Our target was an isochorismatase-like domain-containing protein from Bacillota: MVGMQAEFCIDTSLKVGFEYGYEQVLVRDAVTTFDNNHLKAQQIIDFYQEHIWNNRFAQVLDIEDVKNLLN

Our starting point was this 85-residue minibinder: SHMSKKKQILASVIAQVVASAAAPAEPGMEKEVKKNVSKGVDILEDAGEKELVDKLKKAAEEAMKVPGDPEKVAKIALDVMHEVA

The two are predicted to dock like this:
């Protein structure tokens, strides 16, 4: 089952939150996944963060920026 | 939504950490899961949300028991997000 890792679960949660109208952030690289047959784990994470999630379903931010938003 | 912006951001962080905790039940990944849970804890503690830390930790443990079931994982995350006051 290729692609059944954390990026799949995060993707589902983001889309549910998006439909509820939540303003969402993601903590950059706070994603646990595996290499698959085509890509290394970090390549999968980079692809979803930069091309699927960021500026469409969430703002992908470094942990320090997330902390700053909450203060 | 009916939630404040701060609460929406907190909910997003919790959902991400919970979803990441449901990463595959493969030996050796527990360290990475705990590292990501610790990032969520750090954010919540920095925001002064100590009660949510316990809820996040419990939700992450639940999510680790249902790897590969994104709907159950999303439900776990939503239940904690509902507790965001």
């Amino acid at each position: 089952m290729v692609g059944m890792q954390a990026e799949f679960c995060i993707d589902t949660s983001l889309k549910v939150g998006f439909e509820y109208g939540y303003e969402q952030v993601l903590v950059r690289d706070a994603v646990t996944t595996f290499d698959n047959n085509h890509l290394k784990a970090q390549q999968i994470i980079d692809f979803y963060q930069e091309h699927i999630w960021n500026n469409r379903f969430a703002q992908v931010l470094d942990i320090e920026d997330v902390k700053n938003l909450l203060n | 939504s009916h939630m404040s912006k701060k609460k929406q951001i907190l909910a997003s962080v919790i959902a991400q950490v919970v979803a990441s905790a449901a990463a595959p039940a493969e030996p050796g990944m527990e360290k990475e899961v705990k590292k990501n849970v610790s990032k969520g804890v750090d954010i919540l503690e920095d925001a002064g949300e100590k009660e949510l830390v316990d809820k996040l930790k419990k939700a992450a443990e639940e999510a680790m028991k249902v790897p590969g079931d994104p709907e159950k994982v999303a439900k776990i995350a939503l239940d904690v997000m509902h507790e965001v006051a």

The binder's first helix lay along the target's Q24–V27 strand, with binder Q8, S12, Q16 and S20 hydrogen bonding to the target backbone in and around it. The second helix ran from the target loop around T32 to the target helix bearing I63, V66, K67 and L70. Every structure and outcome you'll meet here was predicted by a model, and none was checked by experiment.

## Design 1

We began with Q8M+I43E, and the predicted call was far worse. Binder Q8 had hydrogen bonded to the backbone of target E23, while binder I43 had nestled against target V27, I63 and V66. The mutant could not be placed reliably, so there were no new contacts to read. Losing that bond, putting a charge into a greasy patch, or both could have been responsible.

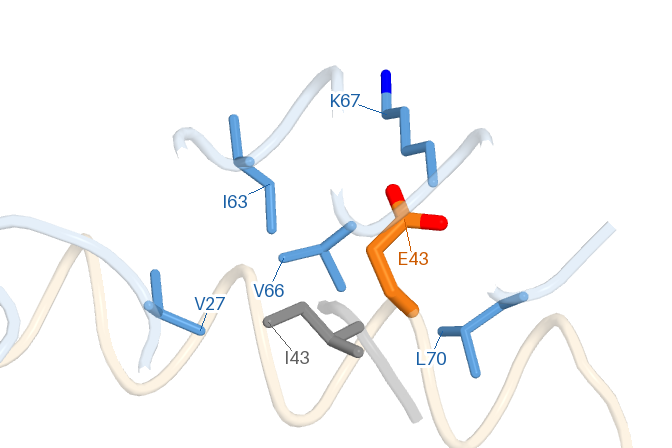
I43E beside target V27, I63, V66, K67 and L70, with the old side chain gray, the new one orange and target residues blue. In every panel, a dashed line is a polar contact in that particular model; only those that persist from model to model count as bonds in the text.

## Design 2

For D42N, predicted affinity showed no real departure from the running best, still our starting sequence. On the binder's second helix, a salt bridge to target K67 became a hydrogen bond. A neutral polar partner apparently served that lysine about as well as a charged one.

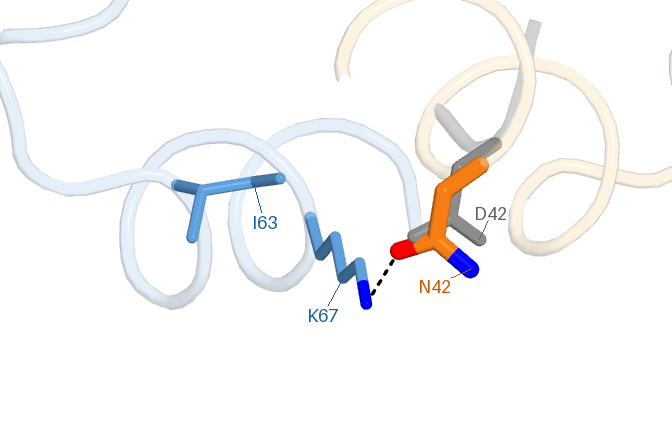
D42N with target I63 and K67.

## Design 3

The effect of D42E+D46E on modelled binding was neutral. Binder E42 kept the salt bridge to target K67 and reached target I63, but came near the like charge of target E64. Binder E46 stayed against target K67 and added a hydrogen bond to target N71. Repulsion may have offset what the longer side chains gained.

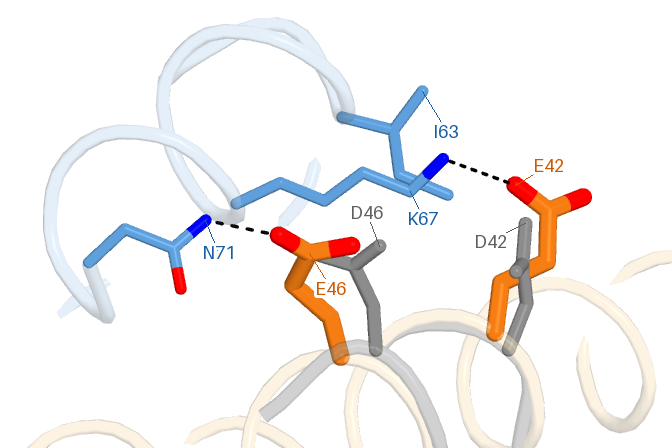
D42E+D46E with target I63, K67 and N71.

## Design 4

Binding was computed for L10V+P70V, which neither helped nor hurt. Binder V10 still touched target L70. On the binder's fourth helix, V70 rested against target M4 and C9, where proline had only grazed C9. That extra nonpolar contact brought no clear benefit.

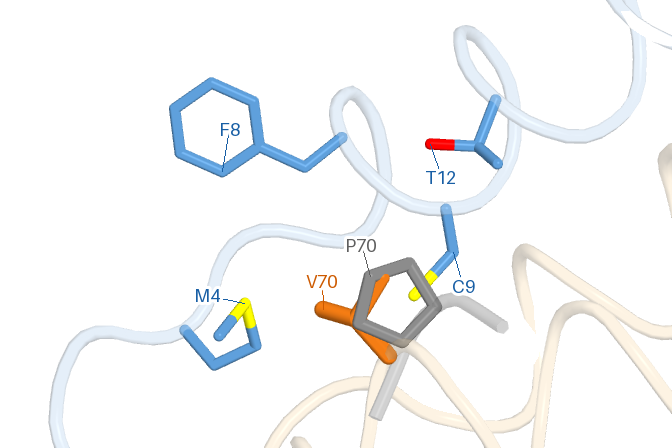
P70V near target M4, F8, C9 and T12.

## Design 5

With S1A+I9L+Q16P+E26Q, the binder was predicted to underperform the running best. Binder L9 kept the contacts with target V25, L69 and L70, binder A1 lost a faint touch on target Y22, and binder Q26 reached target F34. Binder P16, however, gave up glutamine's hydrogen bonds to the backbone of target V27 and A30. Proline also tends to disrupt a helix, making it the likeliest culprit among the four.

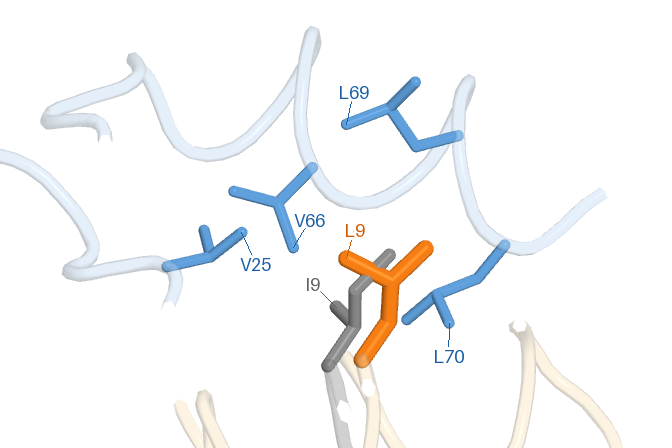
I9L among target V25, V66, L69 and L70.

## Design 6

The Q16M+E26D+M29I+L78Y variant was about level with the running best in predicted binding. Binder M16 lost its backbone hydrogen bonds and lay against target S13, L14 and L26. Binder D26 reached target F34, and binder I29 kept target T32 and F34 but lost T33.

At binder position 78, leucine had made no lasting contact. Tyrosine spread across target S13, V16, G17 and Y22, hydrogen bonding to the S13 backbone and to target Q24. Those gains may have balanced the loss at position 16.

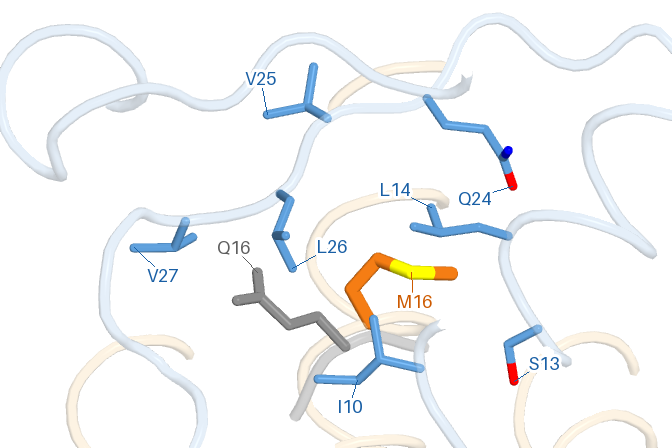
Q16M with target I10, S13, L14 and Q24–V27.

## Design 7

For S1W+Q16V+A23S+N36I, the computed call was worse. Binder W1 gained packing against target Y22, while binder S23 only skimmed target T32, which alanine had rested on. Binder V16 lost the bonds to the target backbone at V27 and A30, and binder I36 traded a hydrogen bond to target T32 for packing. Nonpolar contact was perhaps a poor substitute for those bonds.

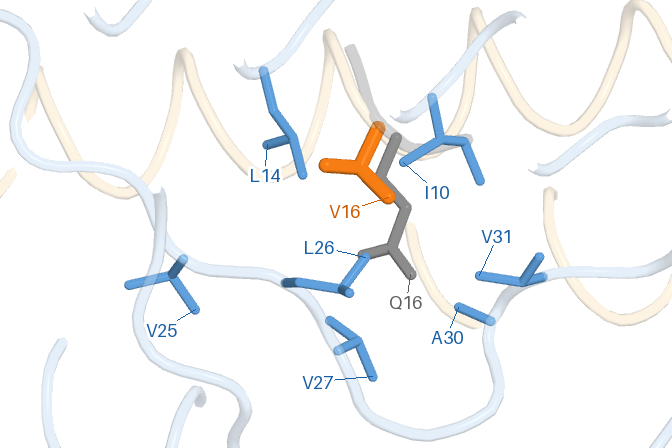
Q16V with target I10, L14, V25–V27, A30 and V31.

## Design 8

For L10A, predicted affinity improved over the running best. This first-helix leucine had leaned on target L70, which alanine scarcely reached. Elsewhere, binder V13 met target V27 and binder A74 met target T12, while binder S12 and A47 lost packing against target V25 and L70, respectively. The smaller side chain, which also favors a helix, may have let the binder settle differently, though the contacts alone didn't explain the gain. L10A was carried forward.

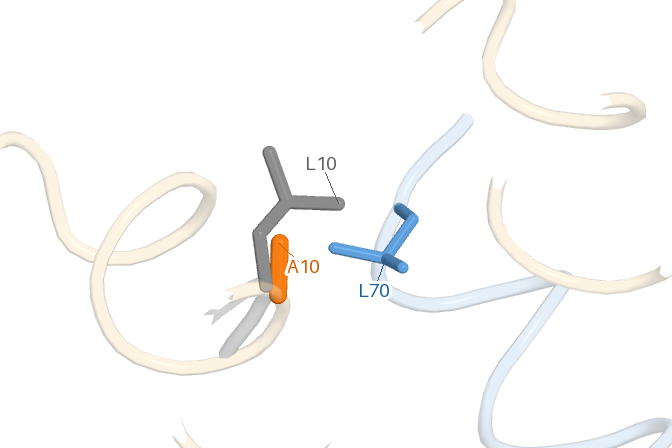
L10A beside target L70.

## Design 9

The predicted effect of K55I, judged against the new running best, was neutral. Neither side chain at this third-helix position held any contact with the target, which probably explained why removing the charge mattered so little.

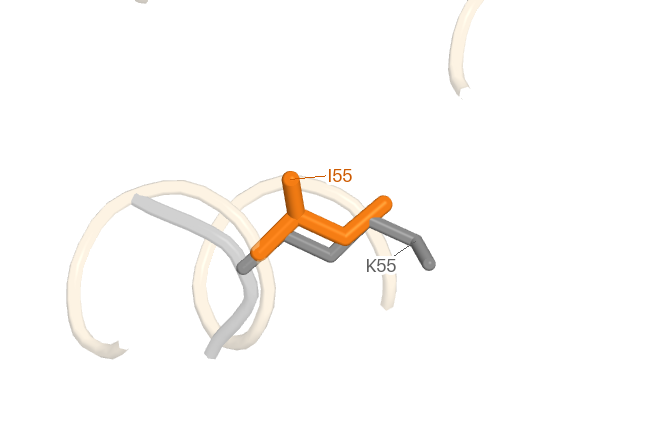
K55I, with no target residue close enough to draw.

## Design 10

Binding was modelled for E32P+V73L, and the pair neither helped nor hurt. On the binder's second helix, P32 sat against target T32, which glutamate had merely brushed. On the fourth, L73 touched target C9 just as valine had, so the larger side chain found no new partner.

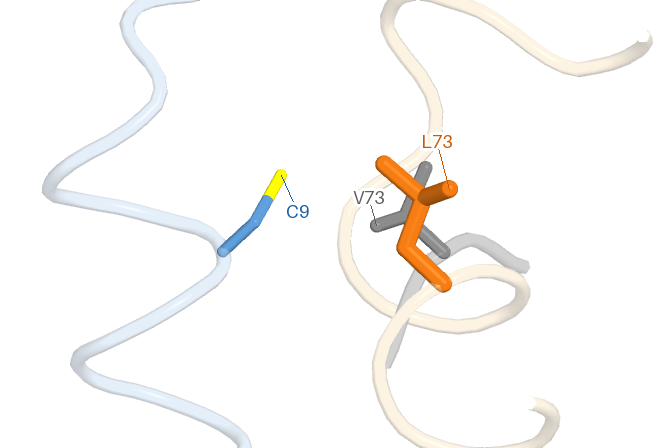
V73L beside target C9.

## Design 11

With E32Q, the binder was expected to perform like the running best. Glutamine, like proline before it, made fuller contact with target T32. Together, these designs suggested that neither the charge nor the added packing at binder position 32 counted for much.

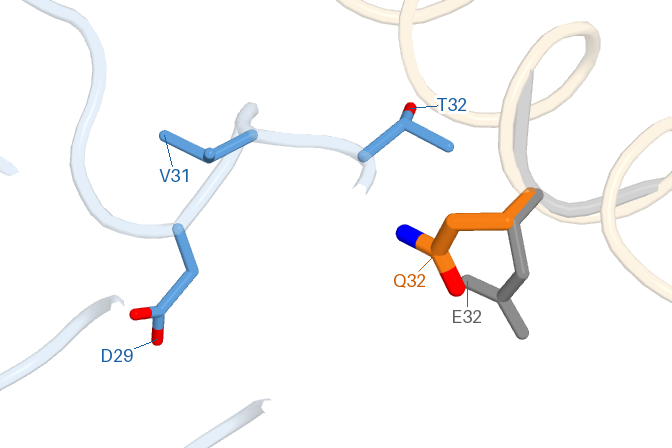
E32Q near target D29, V31 and T32.

## Design 12

The S20A+M29S variant was essentially no different from the running best in computed binding. By now, binder S20 only grazed target A6, I10 and A30–T32, and alanine was similarly detached, so there may have been little to lose. Binder S29 gave up methionine's packing against target T32 and F34, apparently at little cost.

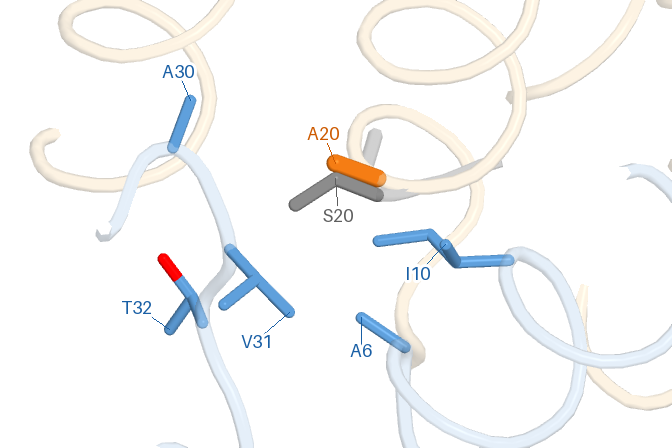
S20A near target A6, I10 and A30–T32.

## Design 13

For S20N+V84I, the predicted call was far better. Where serine had hardly engaged, binder N20 hydrogen bonded to the backbone of target A30 and T32, and to the T32 side chain. Asparagine's amide reaches farther and can both donate and accept hydrogen bonds, which suits exposed loop backbone. Binder position 84 had no lasting target contact before or after, so N20 was the likelier cause, although it wasn't tested alone. Both mutations joined the running best.

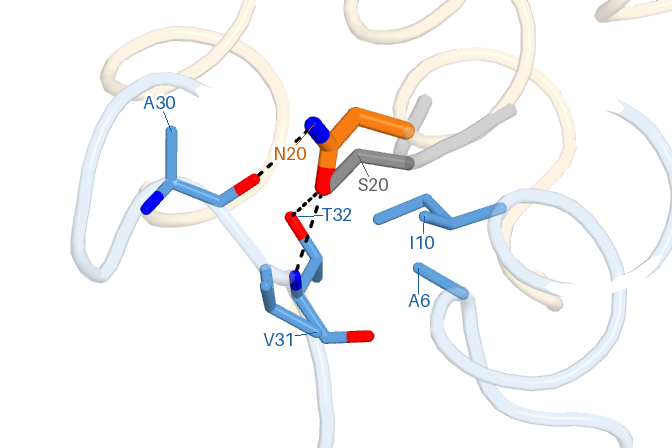
S20N with target A6, I10 and A30–T32.

## Design 14

For Q16F+P24K+I43L+P70L, predicted affinity declined steeply from the running best. Binder F16 touched target I10, V27 and A30, but its ring couldn't replace glutamine's hydrogen bonds. Binder K24 lost proline's contacts with target M1 and M4. Binder L43 kept the same partners, and binder L70 exchanged target T12 for M4 while keeping C9. The missing bonds at position 16 were again a plausible cause, with the other mutations possibly contributing.

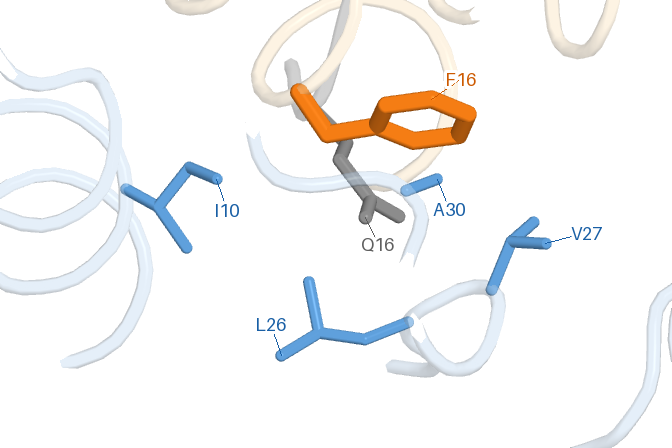
Q16F with target I10, L26, V27 and A30.

## Design 15

The effect of Q16T+N20A on modelled binding was a large reduction. The shorter binder T16 bonded to the backbone of target V25 in place of V27 and A30. Binder A20 touched target I10 and V31, but lost asparagine's bonds to target A30 and T32. Removing both amides probably loosened the grip on the strand and loop together.

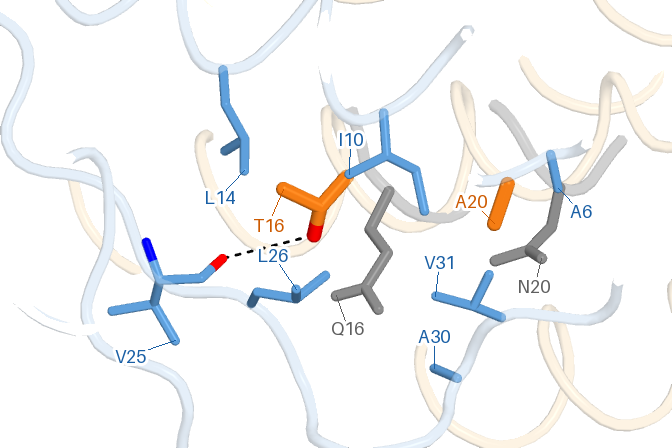
Q16T+N20A with target A6, I10, L14, V25, L26, A30 and V31.

## Design 16

Binding was evaluated for A19L+P24A, which was predicted to hurt it. Binder L19 touched the same target residues as alanine, C9 and I10, while binder P70 and V73 lost their hold on C9. The bulkier leucine may have crowded them away. Binder A24 also lost the contacts with target M1 and M4, so the blame couldn't be assigned cleanly.

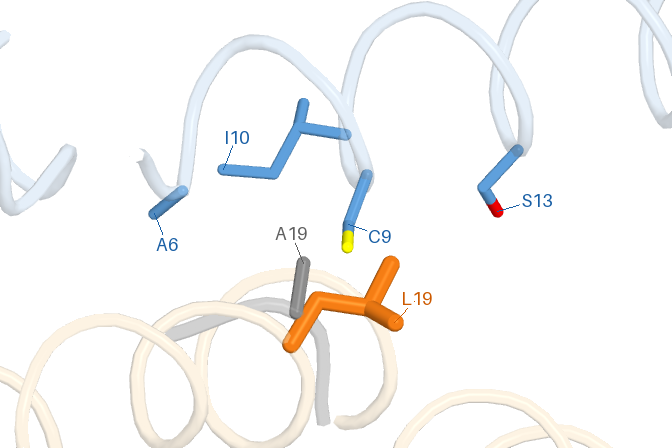
A19L with target A6, C9, I10 and S13.

## Design 17

With A22P+P24K+K55I+P70I, the binder was predicted to outperform the running best. Binder I70 lay against target G3, F8 and C9, where proline had touched C9 and T12. Binder P22 newly brushed target M4, binder K24 let go of target M1 and M4, and binder I55 stayed out of contact.

Meanwhile, binder P67, L78 and M81 gained contacts with target M4, S13 and Q24, respectively. A better-seated fourth helix was a reasonable explanation, though no single mutation could claim the credit. All four were kept.

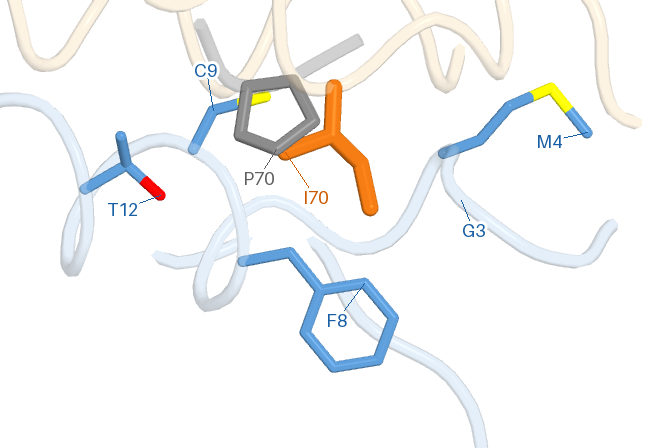
P70I with target G3, M4, F8, C9 and T12.

## What the target wanted

The overall best design carried L10A+S20N+A22P+P24K+K55I+P70I+V84I. Its interface was modelled with confidence, and it was predicted to bind far better than the start.

Here was its sequence: SHMSKKKQIAASVIAQVVANAPAKAEPGMEKEVKKNVSKGVDILEDAGEKELVDILKKAAEEAMKVPGDIEKVAKIALDVMHEIA

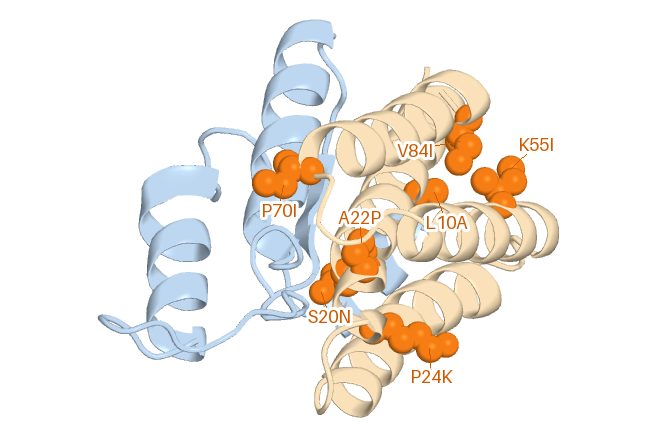
The final complex, with the target pale blue, the binder pale orange and the side chains that differ from the start as orange spheres.

So what did the predictions favor? Above all, they favored a first helix whose polar side chains hydrogen bonded to the target backbone. Binder Q8 and S12 met target E23 and V25, binder Q16 met target V27 and A30, and binder N20 met target A30 and T32. The case was strongest for glutamine at 16 and asparagine at 20, although both were only ever changed alongside other positions.

Around those bonds, the favored designs offered nonpolar packing: binder I9 against target V25, L69 and L70, binder I43 against target I63 and V66, and a fourth helix with I70 against target F8 and C9. Alanine was favored at binder position 10, and a small residue appeared safer at 19. Binder positions 32, 42 and 55 tolerated the substitutions tried.

The predictions argued against replacing binder Q16, since every such design fell behind except the one that also gained the contacts of binder Y78. More tentatively, because the mutations came in groups, they argued against losing the amides at binder positions 8, 20 and 36, adding bulk at 19, or placing a charge at 43.